The target was protein-L-isoaspartate(D-aspartate) O-methyltransferase from Geodia barretti.

Target sequence: MMAIMAEQLHLEPGCRVLEIGSGTGYNAAILAHIVGDSGGVITVDIDQDIVDEASGNLSKAGDGDVEVVRGDGFEGFSAGQPYDRIMVTVGARDVSPHWVEQLKNGGIMVVPLWFKGFNLSVALEKRDGRP

Starting nanobody (VHH), numbered sequentially along the chain: QVQLVESGGGLVQVGGSLRLSCVVSGSISSSYFIGWYRQAPGKRREMVADIFGKTNKRYAGSVKGRFTISRDNAKKTSYLQMNNVKPEDTGVYYCRLISSDDYWGQGTQVTVSS

Computed backbone of the complex, before any changes:
Amino acid sequence: MMAIMAEQLHLEPGCRVLEIGSGTGYNAAILAHIVGDSGGVITVDIDQDIVDEASGNLSKAGDGDVEVVRGDGFEGFSAGQPYDRIMVTVGARDVSPHWVEQLKNGGIMVVPLWFKGFNLSVALEKRDGRP
Amino acid sequence: QVQLVESGGGLVQVGGSLRLSCVVSGSISSSYFIGWYRQAPGKRREMVADIFGKTNKRYAGSVKGRFTISRDNAKKTSYLQMNNVKPEDTGVYYCRLISSDDYWGQGTQVTVSS
């Protein structure tokens, strides 16, 4: 799953990545490894307990390229925009306009959309202001 | 409870240089994402430069090639080196932790004069 989504994102060293849904911090750490010291990851979760757990896990692993923030993932995280890549790791019924706004022109986002009982991993590239 | 304190603002002549400092105090990780913003009178606050992760730096187009952002993690201090300043660089400069909407400095005034 993560390898497929990372491939769909076309992650490169130096990318600024926004992850929606932090979980344990495991995926954020993988993203940070792929983009390297010249890139960085912000990961957003609405639950403070999840933010605390992910922050602790990442601190123990020494991942200084990851920032865990609490927030409503539907709103993205405007302070770090524009992002080169956005990965949504929680189910979504639609693409947030905030994600589109915060994505750099030429940037790519991957969204797992629930459609007619199926989870689909959809890759969107922003061209001239619209994916 | 985190505090950010900007310093180094003042009057500078067109074409001159000025170095701003932002000292971060309180309970933060040794690895933090930090940004510099500015606000001219009657205008919205705009991003000037930031550090994302360890070495990723970004600059607003209007300052690229003239300003340099840096961070000294041991001193918990970020610097904004402003070179070849222009009248449009006049404004109040703020630093912030990117991780929170509430972690801003009080601002330091930069005034570029002819």

All structures and effects on binding are estimates from computation, and none was measured.

## Trial 1: K54N, R58T and S99Y

Together, these binder substitutions were predicted to destabilize the complex severely. In CDR2, K54 had formed a salt bridge with target D37, and R58 had hydrogen-bonded to the backbone of target Q81 and P82. In CDR3, S99 had hydrogen-bonded to target E67. The variant could not be placed reliably on the target, and no single substitution could be blamed.

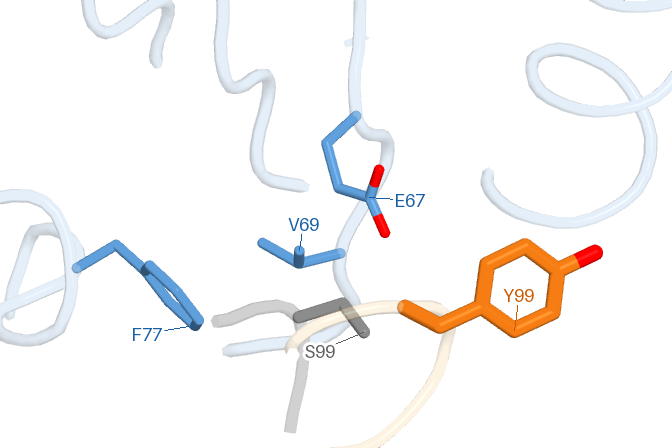
S99Y near target E67, V69 and F77, overlaid on the parent's pose, with the old side chain gray, the new one orange and target residues blue. The close-ups each come from a single predicted structure, whose polar contacts are dashed; the text counts only contacts that most of the models share.

## Trial 2: R58N

R58N was predicted to be advantageous. The arginine had placed its positive charge close to that of target R16. Asparagine still rested against R16 and hydrogen-bonded to the target P82 backbone, although the bond to target Q81 was lost. In CDR1, S29 and S31 gained hydrogen bonds to target E67, while F33 lost its packing on target D65, V66 and E67. Relief of charge repulsion probably contributed, a benefit that the accompanying changes could have masked for threonine in trial 1. This variant became the parent.

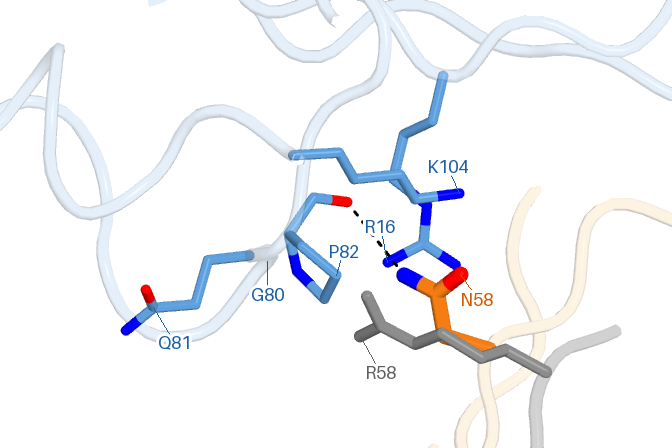
R58N with target R16, Q81 and P82.

## Trial 3: K54R

K54R was predicted to be harmless but offered no gain, so the parent was kept. Arginine preserved the salt bridge to target D37 and the backbone hydrogen bond to target D65. Packing on D65 was lost, as was the main-chain bond between binder T55 and D37. Either long, positive side chain appeared to suit these acidic loop residues.

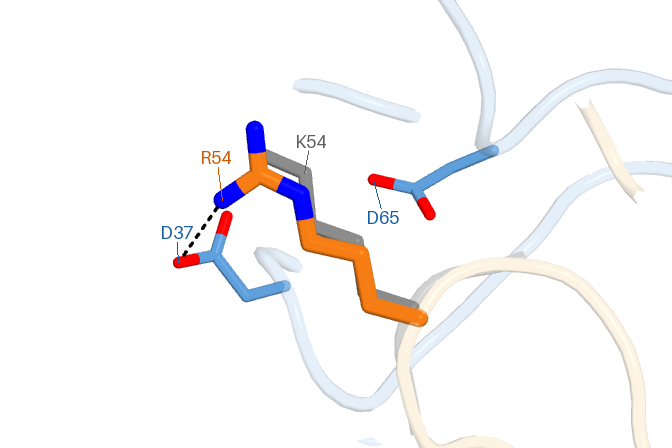
K54R with target D37 and D65.

## Trial 4: S29A, F52Y and K54L

The calculation strongly disfavored this combination. Alanine removed the hydroxyl that bonded to target E67, and leucine removed the charge that paired with target D37. Tyrosine added a hydroxyl to a CDR2 ring that had lain against target G40, V41, I42, V66 and E67. Any of these could have mattered, but no dependable binding arrangement emerged to distinguish them.

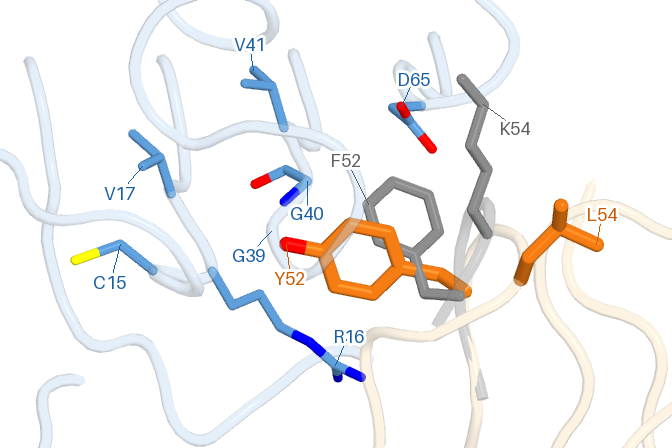
F52Y and K54L near target R16, G40, V41 and D65, overlaid on the parent's pose.

## Trial 5: S30D, S99Q and S100G

These substitutions were jointly predicted to be very damaging. Binder S30 had only grazed target D63 and G64, and S99 had by now only slight contact with target E67, V69 and F77. S100 had hydrogen-bonded to the target R70 backbone. An aspartate near D63 may have been repelled, and glycine may have loosened CDR3, but the variant's placement was too uncertain to test either idea.

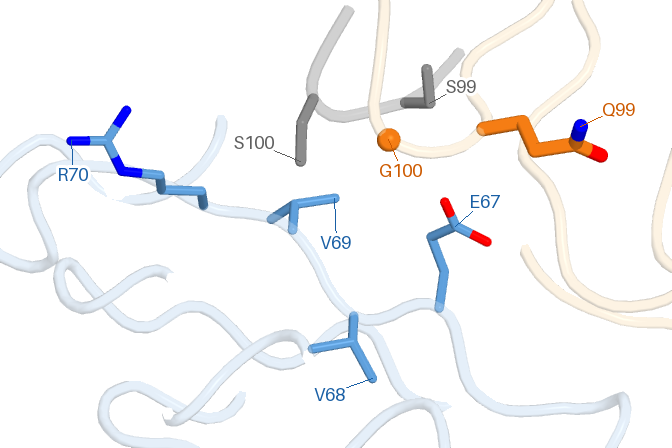
S100G and S99Q near target E67, V69 and R70, overlaid on the parent's pose.

## Trial 6: I98V

Predicted affinity was much lower with I98V. This CDR3 residue packed against target F77 both before and after losing a methyl group. Elsewhere, binder F33 lost contact with target R16, and T55 lost its main-chain bond to target D37, a loss tolerated in trial 3. Isoleucine may have filled the space beside F77 better, but the contacts did not explain so large an effect.

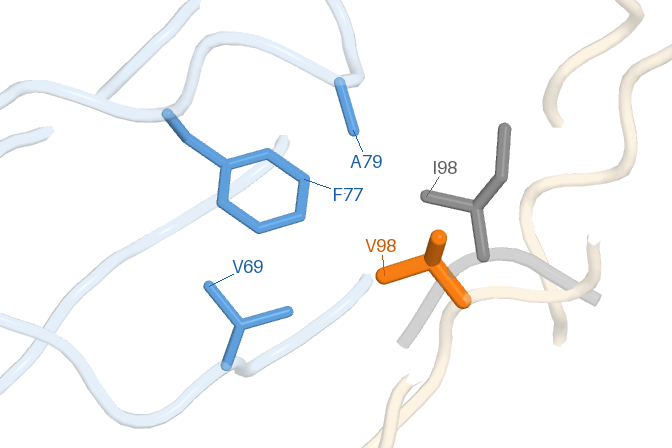
I98V with target V69, F77 and A79.

## Trial 7: T55S

T55S was predicted to be tolerated, without improving on the parent, and was not kept. Serine retained a hydrogen bond to the target D37 backbone, although the bond between the two main chains disappeared. The threonine methyl group therefore seemed dispensable at this CDR2 position.

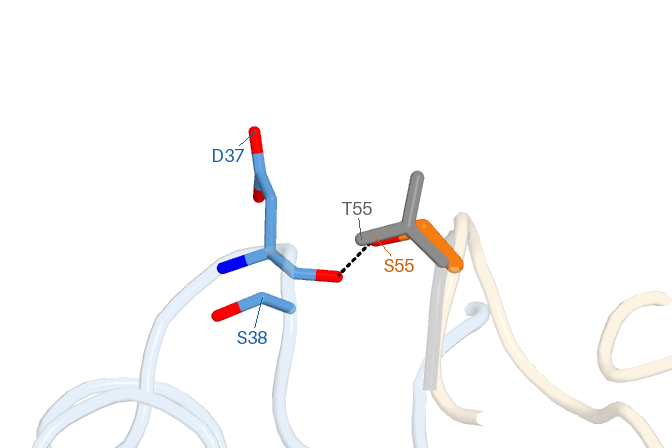
T55S with target D37 and S38.

## Trial 8: S29R, D50N and F52L

The three substitutions together were predicted to stabilize the complex. In CDR1, R29 replaced the serine's hydrogen bond to target E67 with a salt bridge and also reached the target G64 backbone. In CDR2, N50 hydrogen-bonded to target R16, where aspartate had formed a salt bridge. L52 stayed against target G40 and I42, exchanging contacts with target V41, V66 and E67 for one with R16.

Binder F33 moved its packing from R16 to E67, S31 left E67, and N56 gained a backbone hydrogen bond to R16. The new charge pair was a plausible source of the gain, but the trial could not apportion credit. All three substitutions were carried into the new parent.

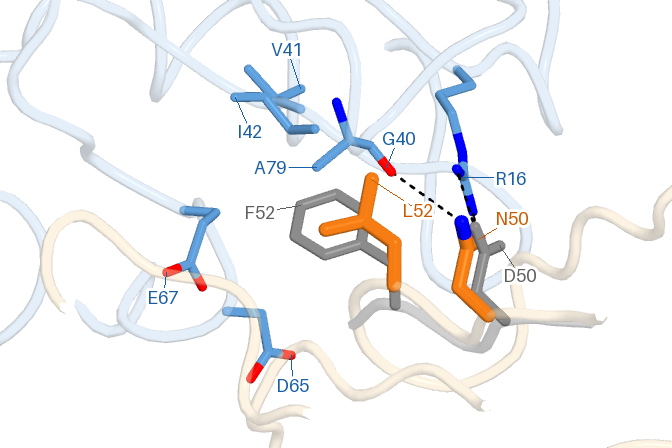
F52L and D50N with target R16, G40, I42 and E67.

## Trial 9: F33V

F33V was predicted to be very harmful. The CDR1 phenylalanine had packed against target I42 and E67, both in strands, and G80, in a helix. With valine, no convincing complex was obtained. A short, branched side chain presumably could not span the surface covered by the ring.

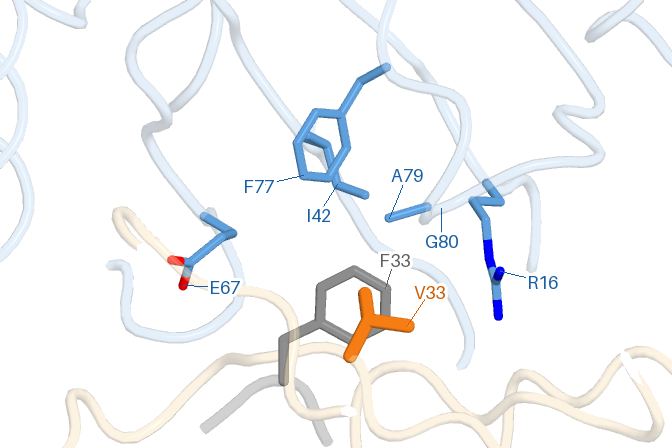
F33V with target I42, E67 and G80.

## Trial 10: R29G, L52F and R96K

This set was predicted to destabilize the complex greatly. Glycine at binder position 29 made no lasting contact, giving up the bonds to target E67 and G64. F52 regained target V41 and E67 but left R16, while K96 in CDR3 only brushed target A79, as arginine had. New packing of binder N58 on target P82 and of I98 on A79 did not compensate. Loss of R29 was a likely contributor, though it was not isolated here.

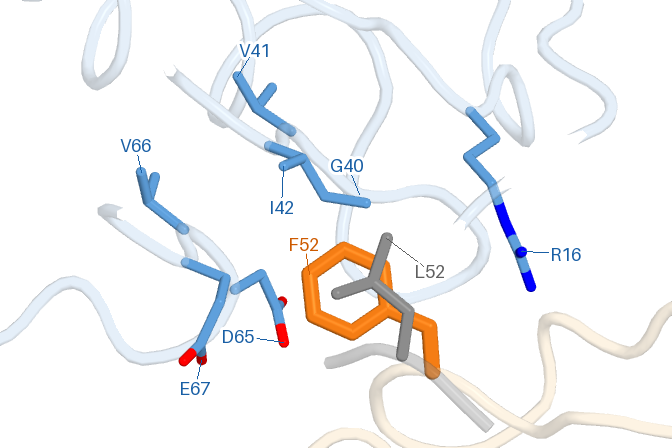
L52F with target R16, G40, V41, I42 and E67.

## Trial 11: S31Y, N50G and R96I

Predicted affinity was far lower for this triple variant. Binder S31 had hydrogen-bonded to and rested against target D65, where tyrosine may have been too bulky. Glycine removed the amide that bonded to target R16, and isoleucine replaced an arginine that had scarcely reached target A79. The variant had no well-defined position on the target, leaving the cause unresolved.

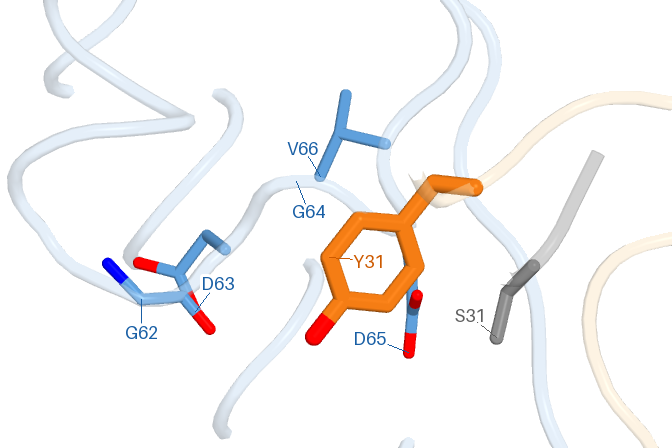
S31Y near target D63, G64 and D65, overlaid on the parent's pose.

## Trial 12: F33A

F33A was strongly disfavored by the calculation. Alanine still touched target E67 and formed a backbone hydrogen bond to it, but no longer reached target I42 or G80. Binder S31 and L52 gained contacts with E67, and N56 with target R16, while S100 lost its bond to target R70. Together with F33V, this suggested that the position needed a large side chain whose packing could not be replaced by nearby adjustments.

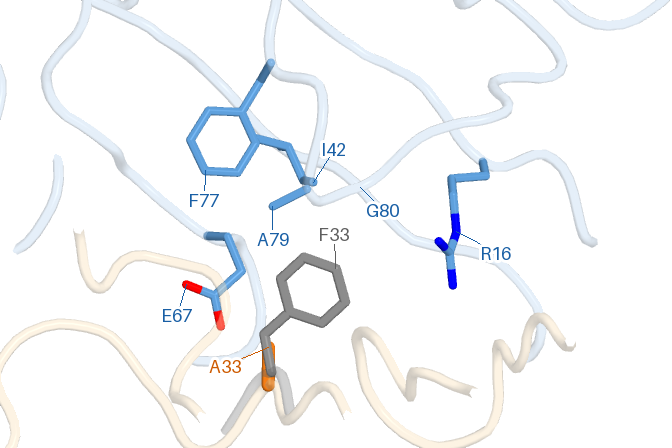
F33A with target I42, E67 and G80.

## Trial 13: R29Q

R29Q was predicted to be damaging. Glutamine kept neither the salt bridge to target E67 nor the hydrogen bond to the target G64 backbone, and found no consistent partner. As with glycine in trial 10, a neutral residue failed to replace arginine, suggesting that both reach and positive charge were useful here.

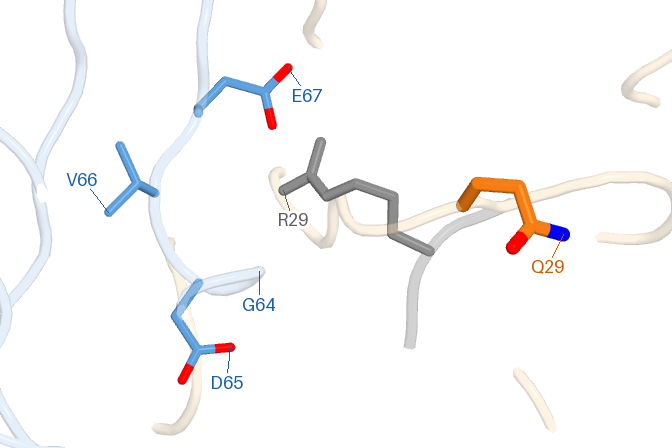
R29Q with target G64 and E67.

## Trial 14: L52W, N56Y and K57D

These CDR2 substitutions were predicted to be highly damaging in combination. L52 had fitted against target R16, G40 and I42. N56 had hydrogen-bonded to R16 and to the backbone of target G14 and S38, whereas K57 had been only marginally in contact with R16. The large aromatic side chains may have crowded this region and disrupted the bonds, but no trustworthy arrangement was available to show it.

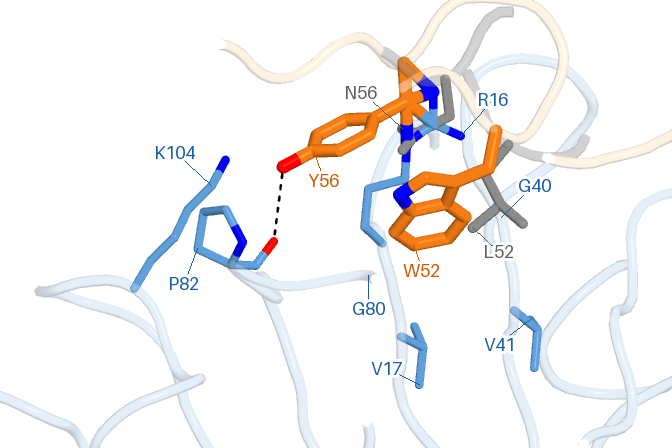
L52W and N56Y near target R16, G40 and V41, overlaid on the parent's pose.

## Trial 15: N50D, I98V and S99T

The calculation heavily disfavored this variant. D50 restored the salt bridge to target R16, V98 still packed on target F77, and T99 only skimmed target E67. Binder F33 gained contact with target A79, but R29 lost its salt bridge to E67. That loss may have contributed, as may I98V, which had been predicted to be very harmful alone in trial 6.

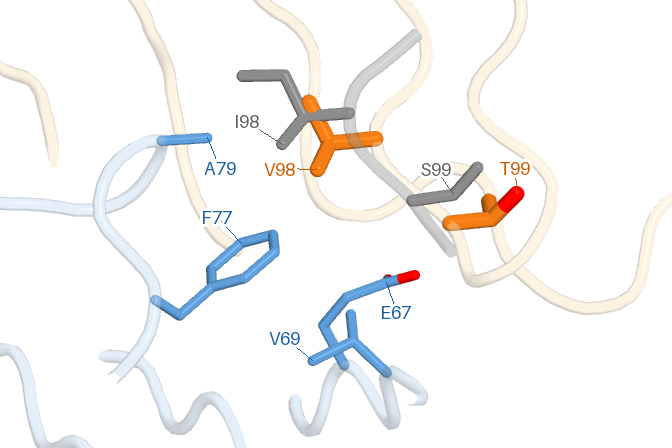
I98V and S99T with target E67, V69 and F77.

## What the predictions favored

The best design came from trial 8 and carried S29R, D50N, F52L and R58N. Its predicted binding was far better than that of the starting nanobody, although confidence in its modelled interface was moderate.

Final sequence: QVQLVESGGGLVQVGGSLRLSCVVSGSIRSSYFIGWYRQAPGKRREMVANILGKTNKNYAGSVKGRFTISRDNAKKTSYLQMNNVKPEDTGVYYCRLISSDDYWGQGTQVTVSS

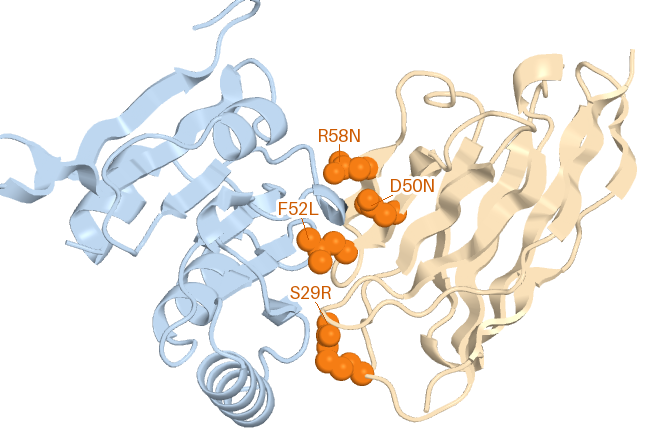
The final complex, with the target pale blue, the binder pale orange and side chains that differ from the start shown as orange spheres.

The predictions favored positive binder residues facing the target's acidic groups: arginine at position 29 for E67, and lysine or arginine at 54 for the D37 and D65 region. They also favored the large F33 ring across target I42, E67 and G80, and isoleucine at 98 against target F77.

Around target R16, the best design used neutral asparagines at binder positions 50, 56 and 58, with leucine at 52, although only N58 was tested on its own. Threonine or serine sufficed at 55 to bond with the target D37 backbone, and S31 and S100 added hydrogen bonds to target D65 and R70.

The clearest changes to avoid were shrinking F33 or I98, neutralizing R29, and placing arginine at 58 beside target R16. Introducing aromatic residues at binder positions 31, 52, 56 or 99 was also disfavored, but only in combination with other substitutions.